# Nanobody swaps against a MobA-like NTP transferase

A tryptophan set in a loop, with acidic residues and prolines close by, was the landmark of this binding site. The target was a MobA-like NTP transferase domain-containing protein from unclassified Euryarchaeota, and the binder was a 113-residue nanobody. All structures and binding outcomes here were predicted by computation, and none was measured.

Target sequence: MMIMTTYVILAGGKSSRMKQDKSMMKRGTNRIYQLCKSMGKSSIITLCGDESRIDFFEGEVWPDPTGLRGALDVIKWCFNNIEDRIQLIPCDAFNLEKEALRWLDTFDNATPVDYLGNRQPLLSVISDKEKIDFSANDIRGLFSNIPSVVNEKIAGQFNNFNTEDDLSKLGQSSS

Starting nanobody: QVQLVESGGGLVQPGRSLRLSCAASGYNVGRRYTAWYRQAPGKQRELVASIIGGDSIKYADSVKGRFTISRDNGKNTVYLQMNSLKPEDTAVYYCNVGSNLYWGQGTQVTVSS

Computed backbone of the complex, before any changes:
């Protein structure tokens, strides 16, 4: 039986729960959605956080499950409730392109490393849910058993938008 | 093609019950987001109840304790059991799957003496 991949776009981050800069988050998430569609045969789910944000996004959109707080709990819930292989993608992955997603497709379980040398757990691809550390108290710990993967040619595509200070020091890539 | 067929609406007296059904085809309702919304004349569409995953359920405050959302994955069908109906529950009720993705055509519920 073929393994299906579900792309889970994380659009319920800390600033989006406060609904700051709705225009930037909407455009960033919609770009990621179109990028995922370009991959073809996979399902795409956008996690929007608060249900008031459902109408911001295209395609299949899920609000946070009732009673869960913060990204850690929501991501743990996703691994328990989506049976497919999961590719996580944060909405602030503005440097992400199709080449990086195709590369990540070659792994069963992986956390990519960005060009600053940092693991990017929110860009992890997971086939084997038993490798997830559900006892962890932070997102880094959740993926502590997942191997790091490095591709220096495309590492810039894994930049974390929420690290604006780091990007400013190194010169931001333009979209 | 995804199709959602609602049924079970009608005219009932206050205090009575109705059960709405939404039979889905072309979309597996399983653990995915499914919901009932309603729209009364002159008002915006509002969430009534939603279910996601195994048992993460949410209700509007105005229906909590009176309405129950459920689903039968074997029949690929979502239900809304509406008890103790009130005139303010009068609306067109819509089945929704995937939030922005698919909507049924609606079923009228009228609560009147």
């Amino acid at each position: 039986m073929m393994i299906m991949t579900t792309y889970v776009i994380l659009a319920g981050g800390k600033s989006s729960r406060m609904k700051q800069d709705k225009s930037m988050m909407k455009r960033g998430t919609n770009r990621i959605y179109q990028l995922c569609k370009s991959m073809g045969k996979s399902s795409i789910i956008t996690l929007c956080g608060d249900e008031s944000r459902i109408d911001f996004f295209e395609g299949e959109v899920w609000p946070d499950p009732t009673g869960l707080r913060g990204a850690l709990d929501v991501i743990k819930w996703c691994f328990n409730n989506i049976e497919d292989r999961i590719q996580l993608i944060p909405c602030d992955a503005f440097n992400l392109e199709k080449e990086a997603l195709r590369w990540l497709d070659t792994f069963d379980n992986a956390t990519p490393v960005d060009y600053l040398g940092n693991r990017q757990p929110l860009l992890s691809v997971i086939s084997d849910k038993e490798k997830i550390d559900f006892s962890a108290n932070d997102i880094r710990g959740l993926f502590s058993n997942i191997p790091s993967v490095v591709n220096e040619k495309i590492a810039g595509q894994f930049n974390n938008f929420n690290t604006e200070d780091d990007l400013s020091k190194l010169g931001q890539s333009s979209s | 093609q995804v199709q959602l067929v609602e049924s079970g609406g009608g005219l009932v007296q206050p205090g009575r019950s109705l059960r709405l059904s939404c039979a889905a085809s072309g979309y597996n309702v399983g653990r995915r987001y499914t919901a009932w919304y309603r729209q009364a004349p002159g008002k915006q569409r509002e969430l009534v109840a939603s279910i996601i995953g195994g048992d993460s359920i949410k209700y509007a405050d105005s229906v909590k304790g009176r309405f129950t959302i459920s689903r039968d994955n074997g029949k690929n069908t979502v239900y809304l059991q509406m008890n103790s109906l009130k005139p303010e529950d009068t609306a067109v009720y819509y089945c929704n799957v995937g939030s922005n993705l698919y909507w049924g055509q609606g079923t009228q519920v009228t609560v009147s003496s």

Numbering is sequential along each chain and follows no antibody scheme. In the starting model, the target's tryptophan, W62, lay against binder residues R32 and Y33 of CDR1 and I52 of CDR2. CDR2 also reached target P65, T66 and the helix bearing W77 and N81, while CDR3 lay along the target's I54 to V61 stretch.

## 1. I52L/L101Y

Binder I52 rested against target W62 and W77, and L101 in CDR3 lay over target G59 and E60. Swapping both was predicted to be advantageous, and this variant became the running best.

L52 kept both tryptophans and added target P65, while Y101 covered the same residues as before. Binder G54 lost its backbone hydrogen bond to target N81. Leucine's shape may have suited the nonpolar patch better, although neither swap was tested alone.

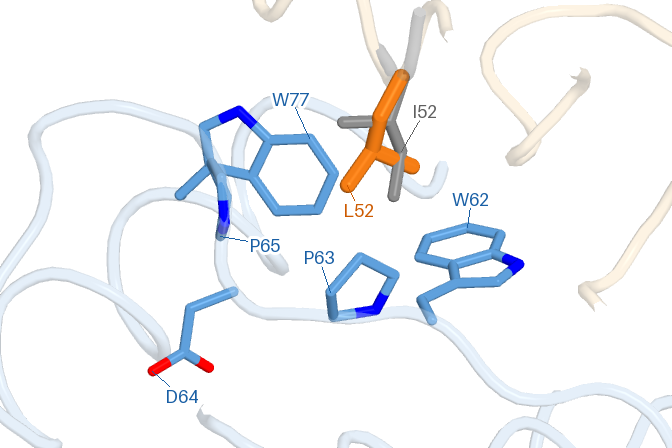
I52L beside target W62, P65 and W77, with the old side chain gray, the new one orange and target residues blue. Only one of the repeated predictions is pictured each time, with dashes for its possible hydrogen bonds; some don't hold up in repeat predictions, and the text doesn't count them.

## 2. Y33T/Y101F

Binder Y33 leaned on target W62 and P63, and Y101 covered target G59 and E60. The pair was predicted to be severely damaging and was dropped.

No reliable pose emerged. Threonine removed an aromatic ring whereas phenylalanine removed only a hydroxyl, making Y33T the likelier, though unproven, cause.

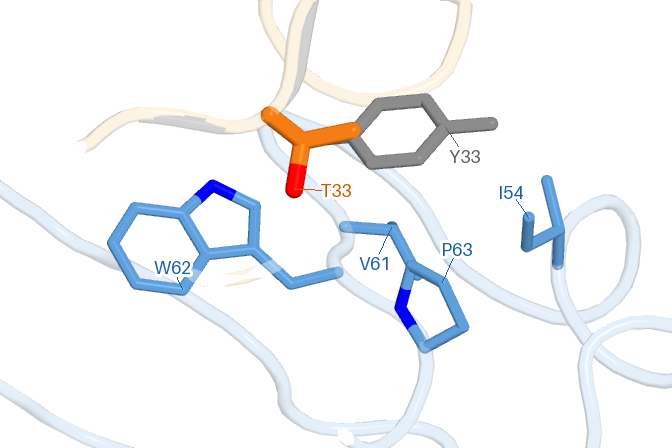
Y33T overlaid on the earlier pose, near target I54, V61, W62 and P63.

## 3. L52F/Y101R

Binder L52 sat among target W62, P65 and W77, while Y101 met target G59 and E60. These swaps were predicted to be highly damaging, so the running best stood.

The nanobody could not be placed with confidence. Phenylalanine may have crowded the tryptophans, or arginine may have been a poor substitute for a flat ring, despite the target's nearby negative charge.

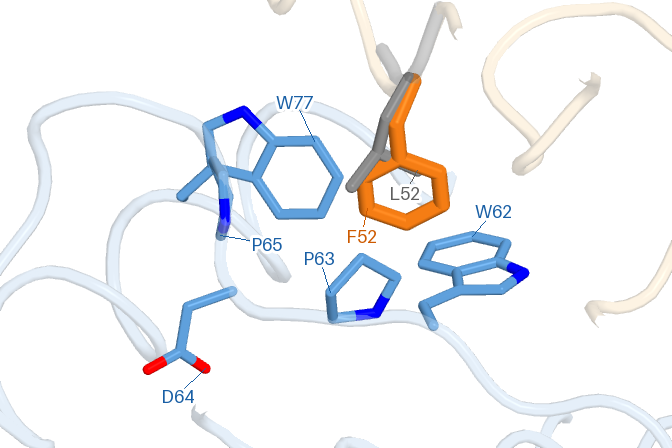
L52F superimposed on the earlier pose, with target W62, P65 and W77.

## 4. L52M/G98E

Binder L52, next to the tryptophans, was changed along with G98 in CDR3, whose backbone hydrogen-bonded to that of target V61. The variant was predicted to be very damaging and was set aside.

Its binding geometry was uncertain. Glutamate plausibly brought unwanted bulk and charge to an acidic loop, but methionine may have contributed too.

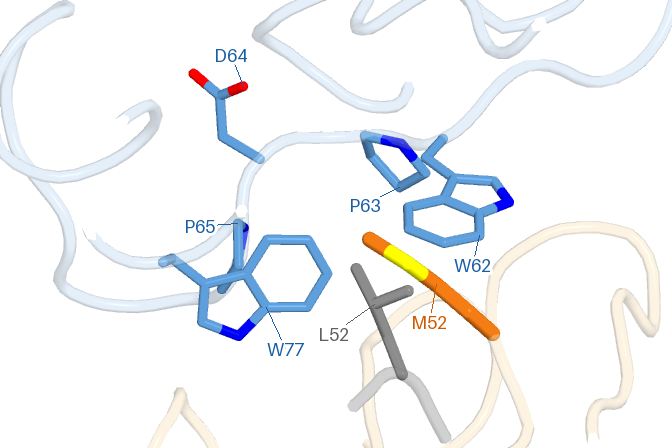
L52M with target W62, P65 and W77.

## 5. S99G

In CDR3, S99 touched target I54 and V61 and hydrogen-bonded to the V61 backbone. Removing its side chain was predicted to be advantageous, and S99G joined the running best.

Glycine only grazed those residues, but binder Y33 gained contact with target I54, and binder N100 with target D55. A smaller, more flexible residue probably let its neighbours settle against the target, outweighing the contacts given up.

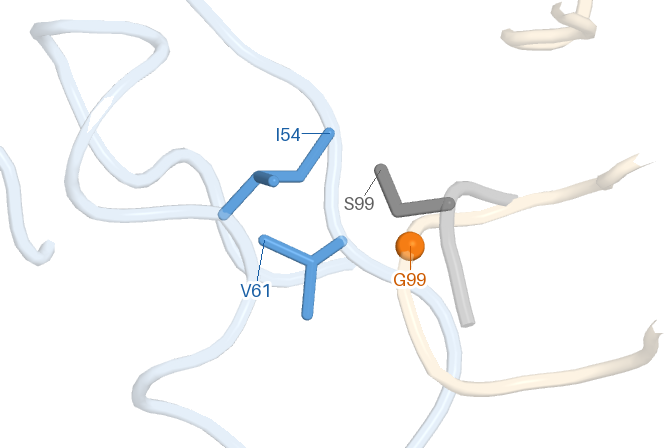
S99G next to target I54 and V61.

## 6. T34M

T34 in CDR1 had no consistent contact with the target. Methionine was predicted to be tolerated, with essentially no change, and was not carried forward.

M34 likewise stayed out of the interface, which probably explains the neutral result. Binder N100 lost its contact with target D55 at no evident cost.

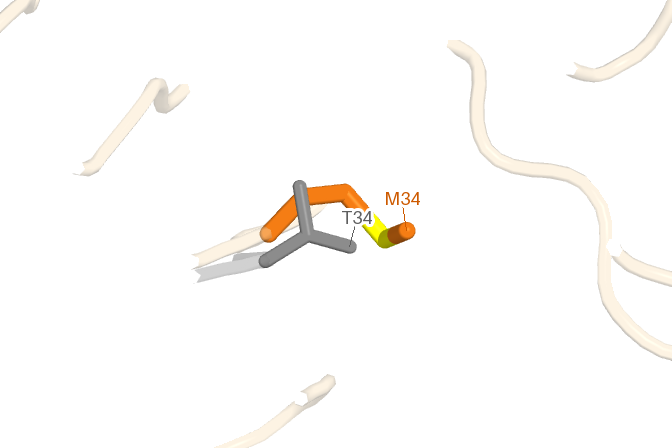
T34M, with no target residue close enough to be drawn.

## 7. G54S

G54 in CDR2 brushed target N81. Serine there was predicted to be damaging, and the glycine stayed.

The nanobody adopted a different pose, in which S54 touched target M4 and hydrogen-bonded to target D84. The original arrangement may have depended on glycine's small size or backbone freedom, and the new contacts apparently did not compensate.

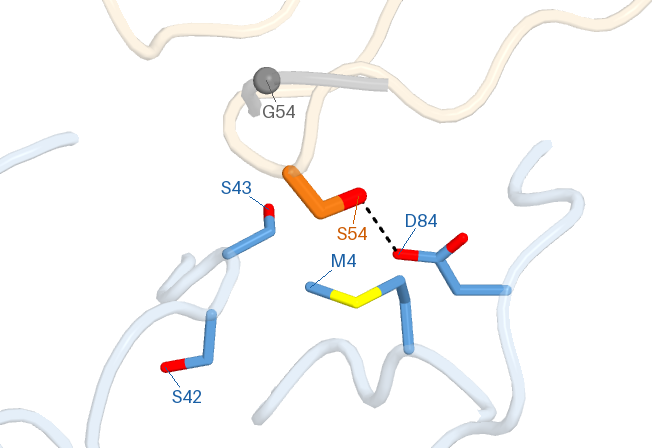
G54S with the old binder laid onto the new pose, near target M4, S42, S43 and D84.

## 8. S56A

S56 in CDR2 lay against target P65 and hydrogen-bonded to both the backbone and side chain of target T66. Trimming it to alanine was predicted to be damaging, leaving the running best unchanged.

A56 still met the proline but made neither hydrogen bond. Since only a hydroxyl was removed, those bonds were the likely source of serine's advantage.

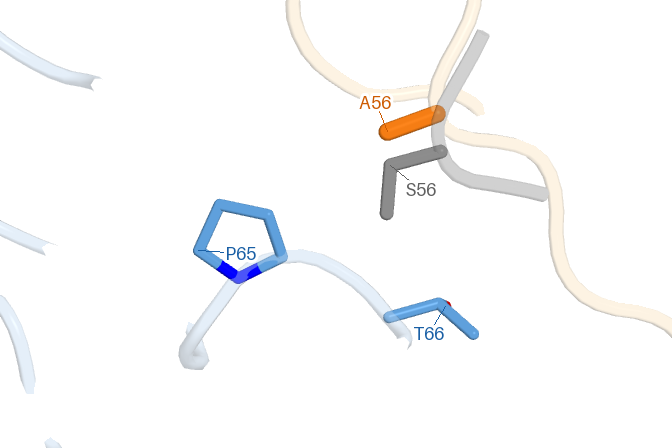
S56A beside target P65 and T66.

## 9. Y33I/G98Y/N100R

In the running best, binder Y33 contacted target I54, W62 and P63 and hydrogen-bonded to target E51. Binder G98 paired with the backbone of target V61, and N100 touched target D55. Together the swaps were predicted to be severely damaging, and none was kept.

There was no dependable pose to inspect. Losing the ring at 33 or crowding the backbone at 98 could each explain the result, and a role for arginine could not be excluded.

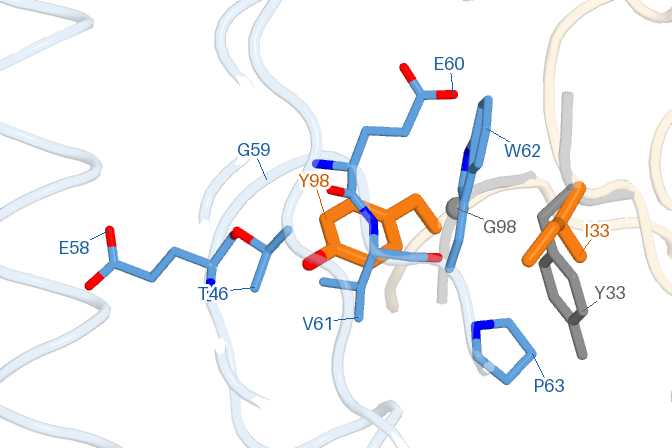
G98Y and Y33I overlaid on the earlier pose, near target E60, V61, W62 and P63.

## 10. D55S/S56D/I57L

Within CDR2, the binder's D55 had no lasting target contact, S56 engaged target P65 and T66, and I57 skimmed T66. This combination was predicted to be advantageous and became the running best.

D56 preserved the proline contact and the hydrogen bonds, and also nestled against T66. Binder S55 remained free, L57 still only skimmed T66, and binder R31 gained a backbone hydrogen bond to target N81. Aspartate's closer fit was a plausible explanation, but the credit belongs to the set.

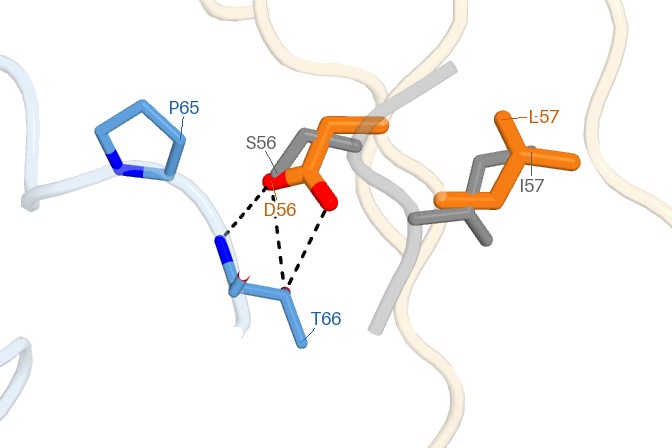
S56D and I57L alongside target P65 and T66.

## 11. L52E

Binder L52 occupied the patch formed by target W62, P65 and W77. Glutamate was predicted to be strongly damaging, so leucine was retained.

No trustworthy pose was found. As the only isolated swap at this position, it gave the clearest evidence about the patch: burying a carboxylate among nonpolar rings probably cost too much in lost hydration.

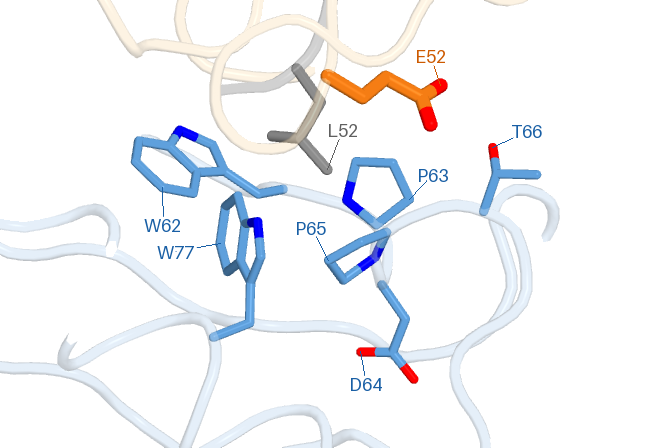
L52E laid onto the earlier pose, among target W62, P65, T66 and W77.

## 12. Y27S/R31G

In CDR1, Y27 lay against target E60 and hydrogen-bonded to it, while R31 made a backbone hydrogen bond to target N81. Shortening both was predicted to be damaging, and the variant was dropped.

S27 had no stable contact, and G31 only grazed target W62. Binder N100 gained a hydrogen bond to target D55, apparently too little to offset the CDR1 losses.

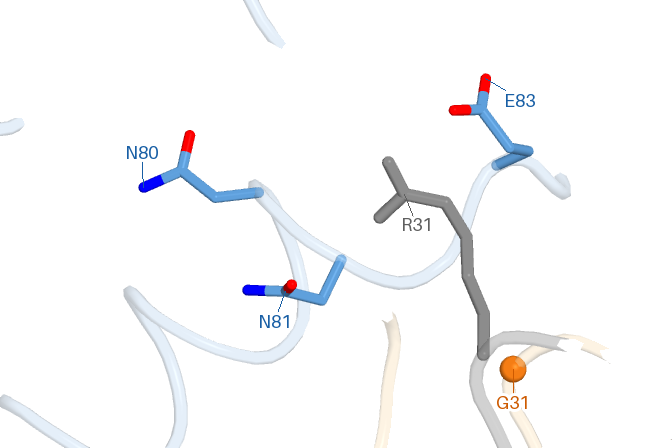
R31G near target N80, N81 and E83.

## 13. R31G/D56N

Binder R31 bonded through its backbone to target N81, and D56 held target P65 and T66. This pairing was predicted to be highly damaging and was not adopted.

G31 again lost the N81 bond and just brushed target W62. N56 kept its packing and its bond to the T66 backbone, but lost the bond to the T66 side chain. That loss fits the S56A result, although R31G prevented a clean attribution.

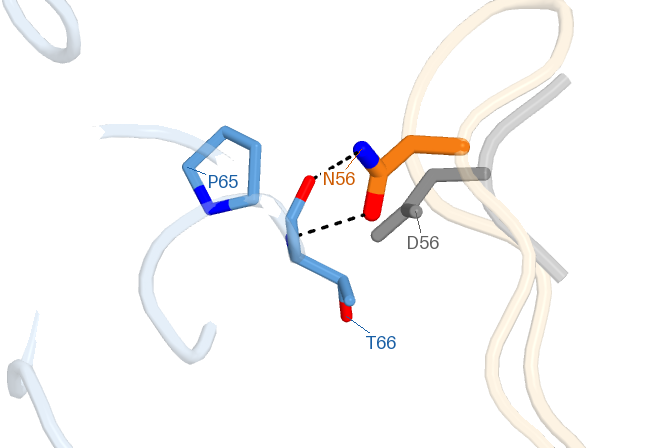
D56N beside target P65 and T66.

## 14. Y27N/G53F

Binder Y27 engaged target E60, and G53 in CDR2 lightly touched target W77 and N81. The running best stayed in place, as these swaps were predicted to be very damaging.

F53 pressed against target W62, W77 and N81, and binder L47 reached target E51. However, N27 lost E60, binder R31 lost its bond to N81, and binder R32 came off W62. The added ring may have displaced CDR1, compounding the loss of the tyrosine.

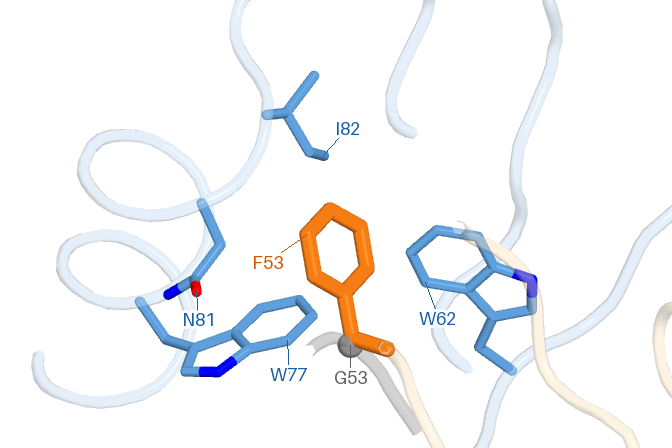
G53F with target W62, W77, N81 and I82.

## 15. R31S/G98H/G99V

Binder R31 made its backbone bond to target N81, while G98 and G99 both paired with the backbone of target V61. Replacing all three was predicted to be severely damaging, and the variant was discarded.

S31 scarcely reached N81. H98 kept the V61 bond, touched target I54 and hydrogen-bonded to target D55. V99 lost its V61 bond and leaned on target E60, while binder Y101 lost both G59 and E60. Added bulk probably disturbed the way CDR3 lay along the loop, though no single swap was isolated.

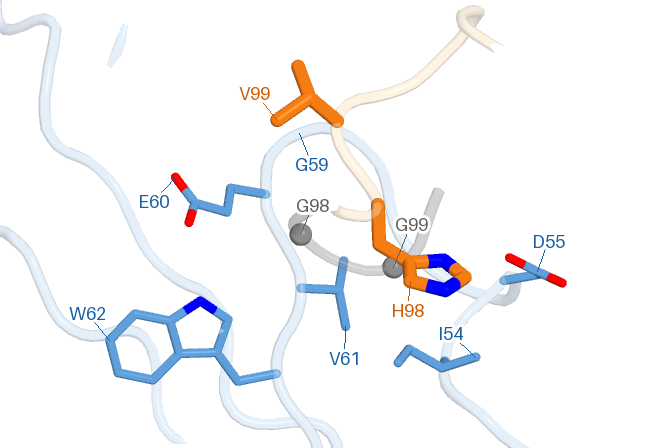
G98H and G99V near target I54, D55, E60 and V61.

## The overall best design

Variant 10 was the overall best, carrying I52L/D55S/S56D/I57L/S99G/L101Y. Relative to the start, this set was predicted to be strongly advantageous, and its interface was modelled with confidence.

Final nanobody: QVQLVESGGGLVQPGRSLRLSCAASGYNVGRRYTAWYRQAPGKQRELVASILGGSDLKYADSVKGRFTISRDNGKNTVYLQMNSLKPEDTAVYYCNVGGNYYWGQGTQVTVSS

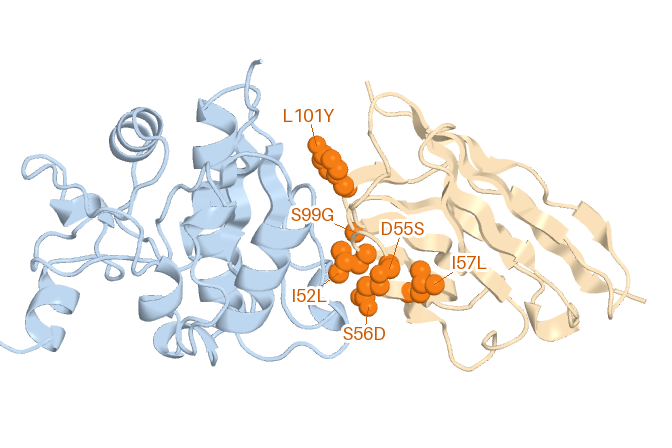
The final complex, with the target pale blue, the binder pale orange and side chains that differ from the start as orange spheres.

## What this target wants from a binder

The predictions favor a moderately sized nonpolar residue at binder position 52, with leucine fitting against target W62, P65 and W77. At binder position 56, they favor a short polar side chain that bonds to both the backbone and side chain of target T66, as serine and aspartate did. In CDR3, they favor glycine at 99, and probably at 98, allowing backbone pairing with target V61.

The best model also kept binder Y33 against target I54, W62 and P63, binder Y27 and Y101 around target E60, and binder R31 at target N81, though these positions were only changed in combinations. Salt bridges from binder R32 to target E60 and from binder K58 to target E51 were present at both start and finish but were never tested.

In the binder, the predictions argue against glutamate at 52, alanine at 56 and serine in place of G54. With less certainty, they also argue against bulk at 53, 98 or 99 and against removing the CDR1 tyrosine rings.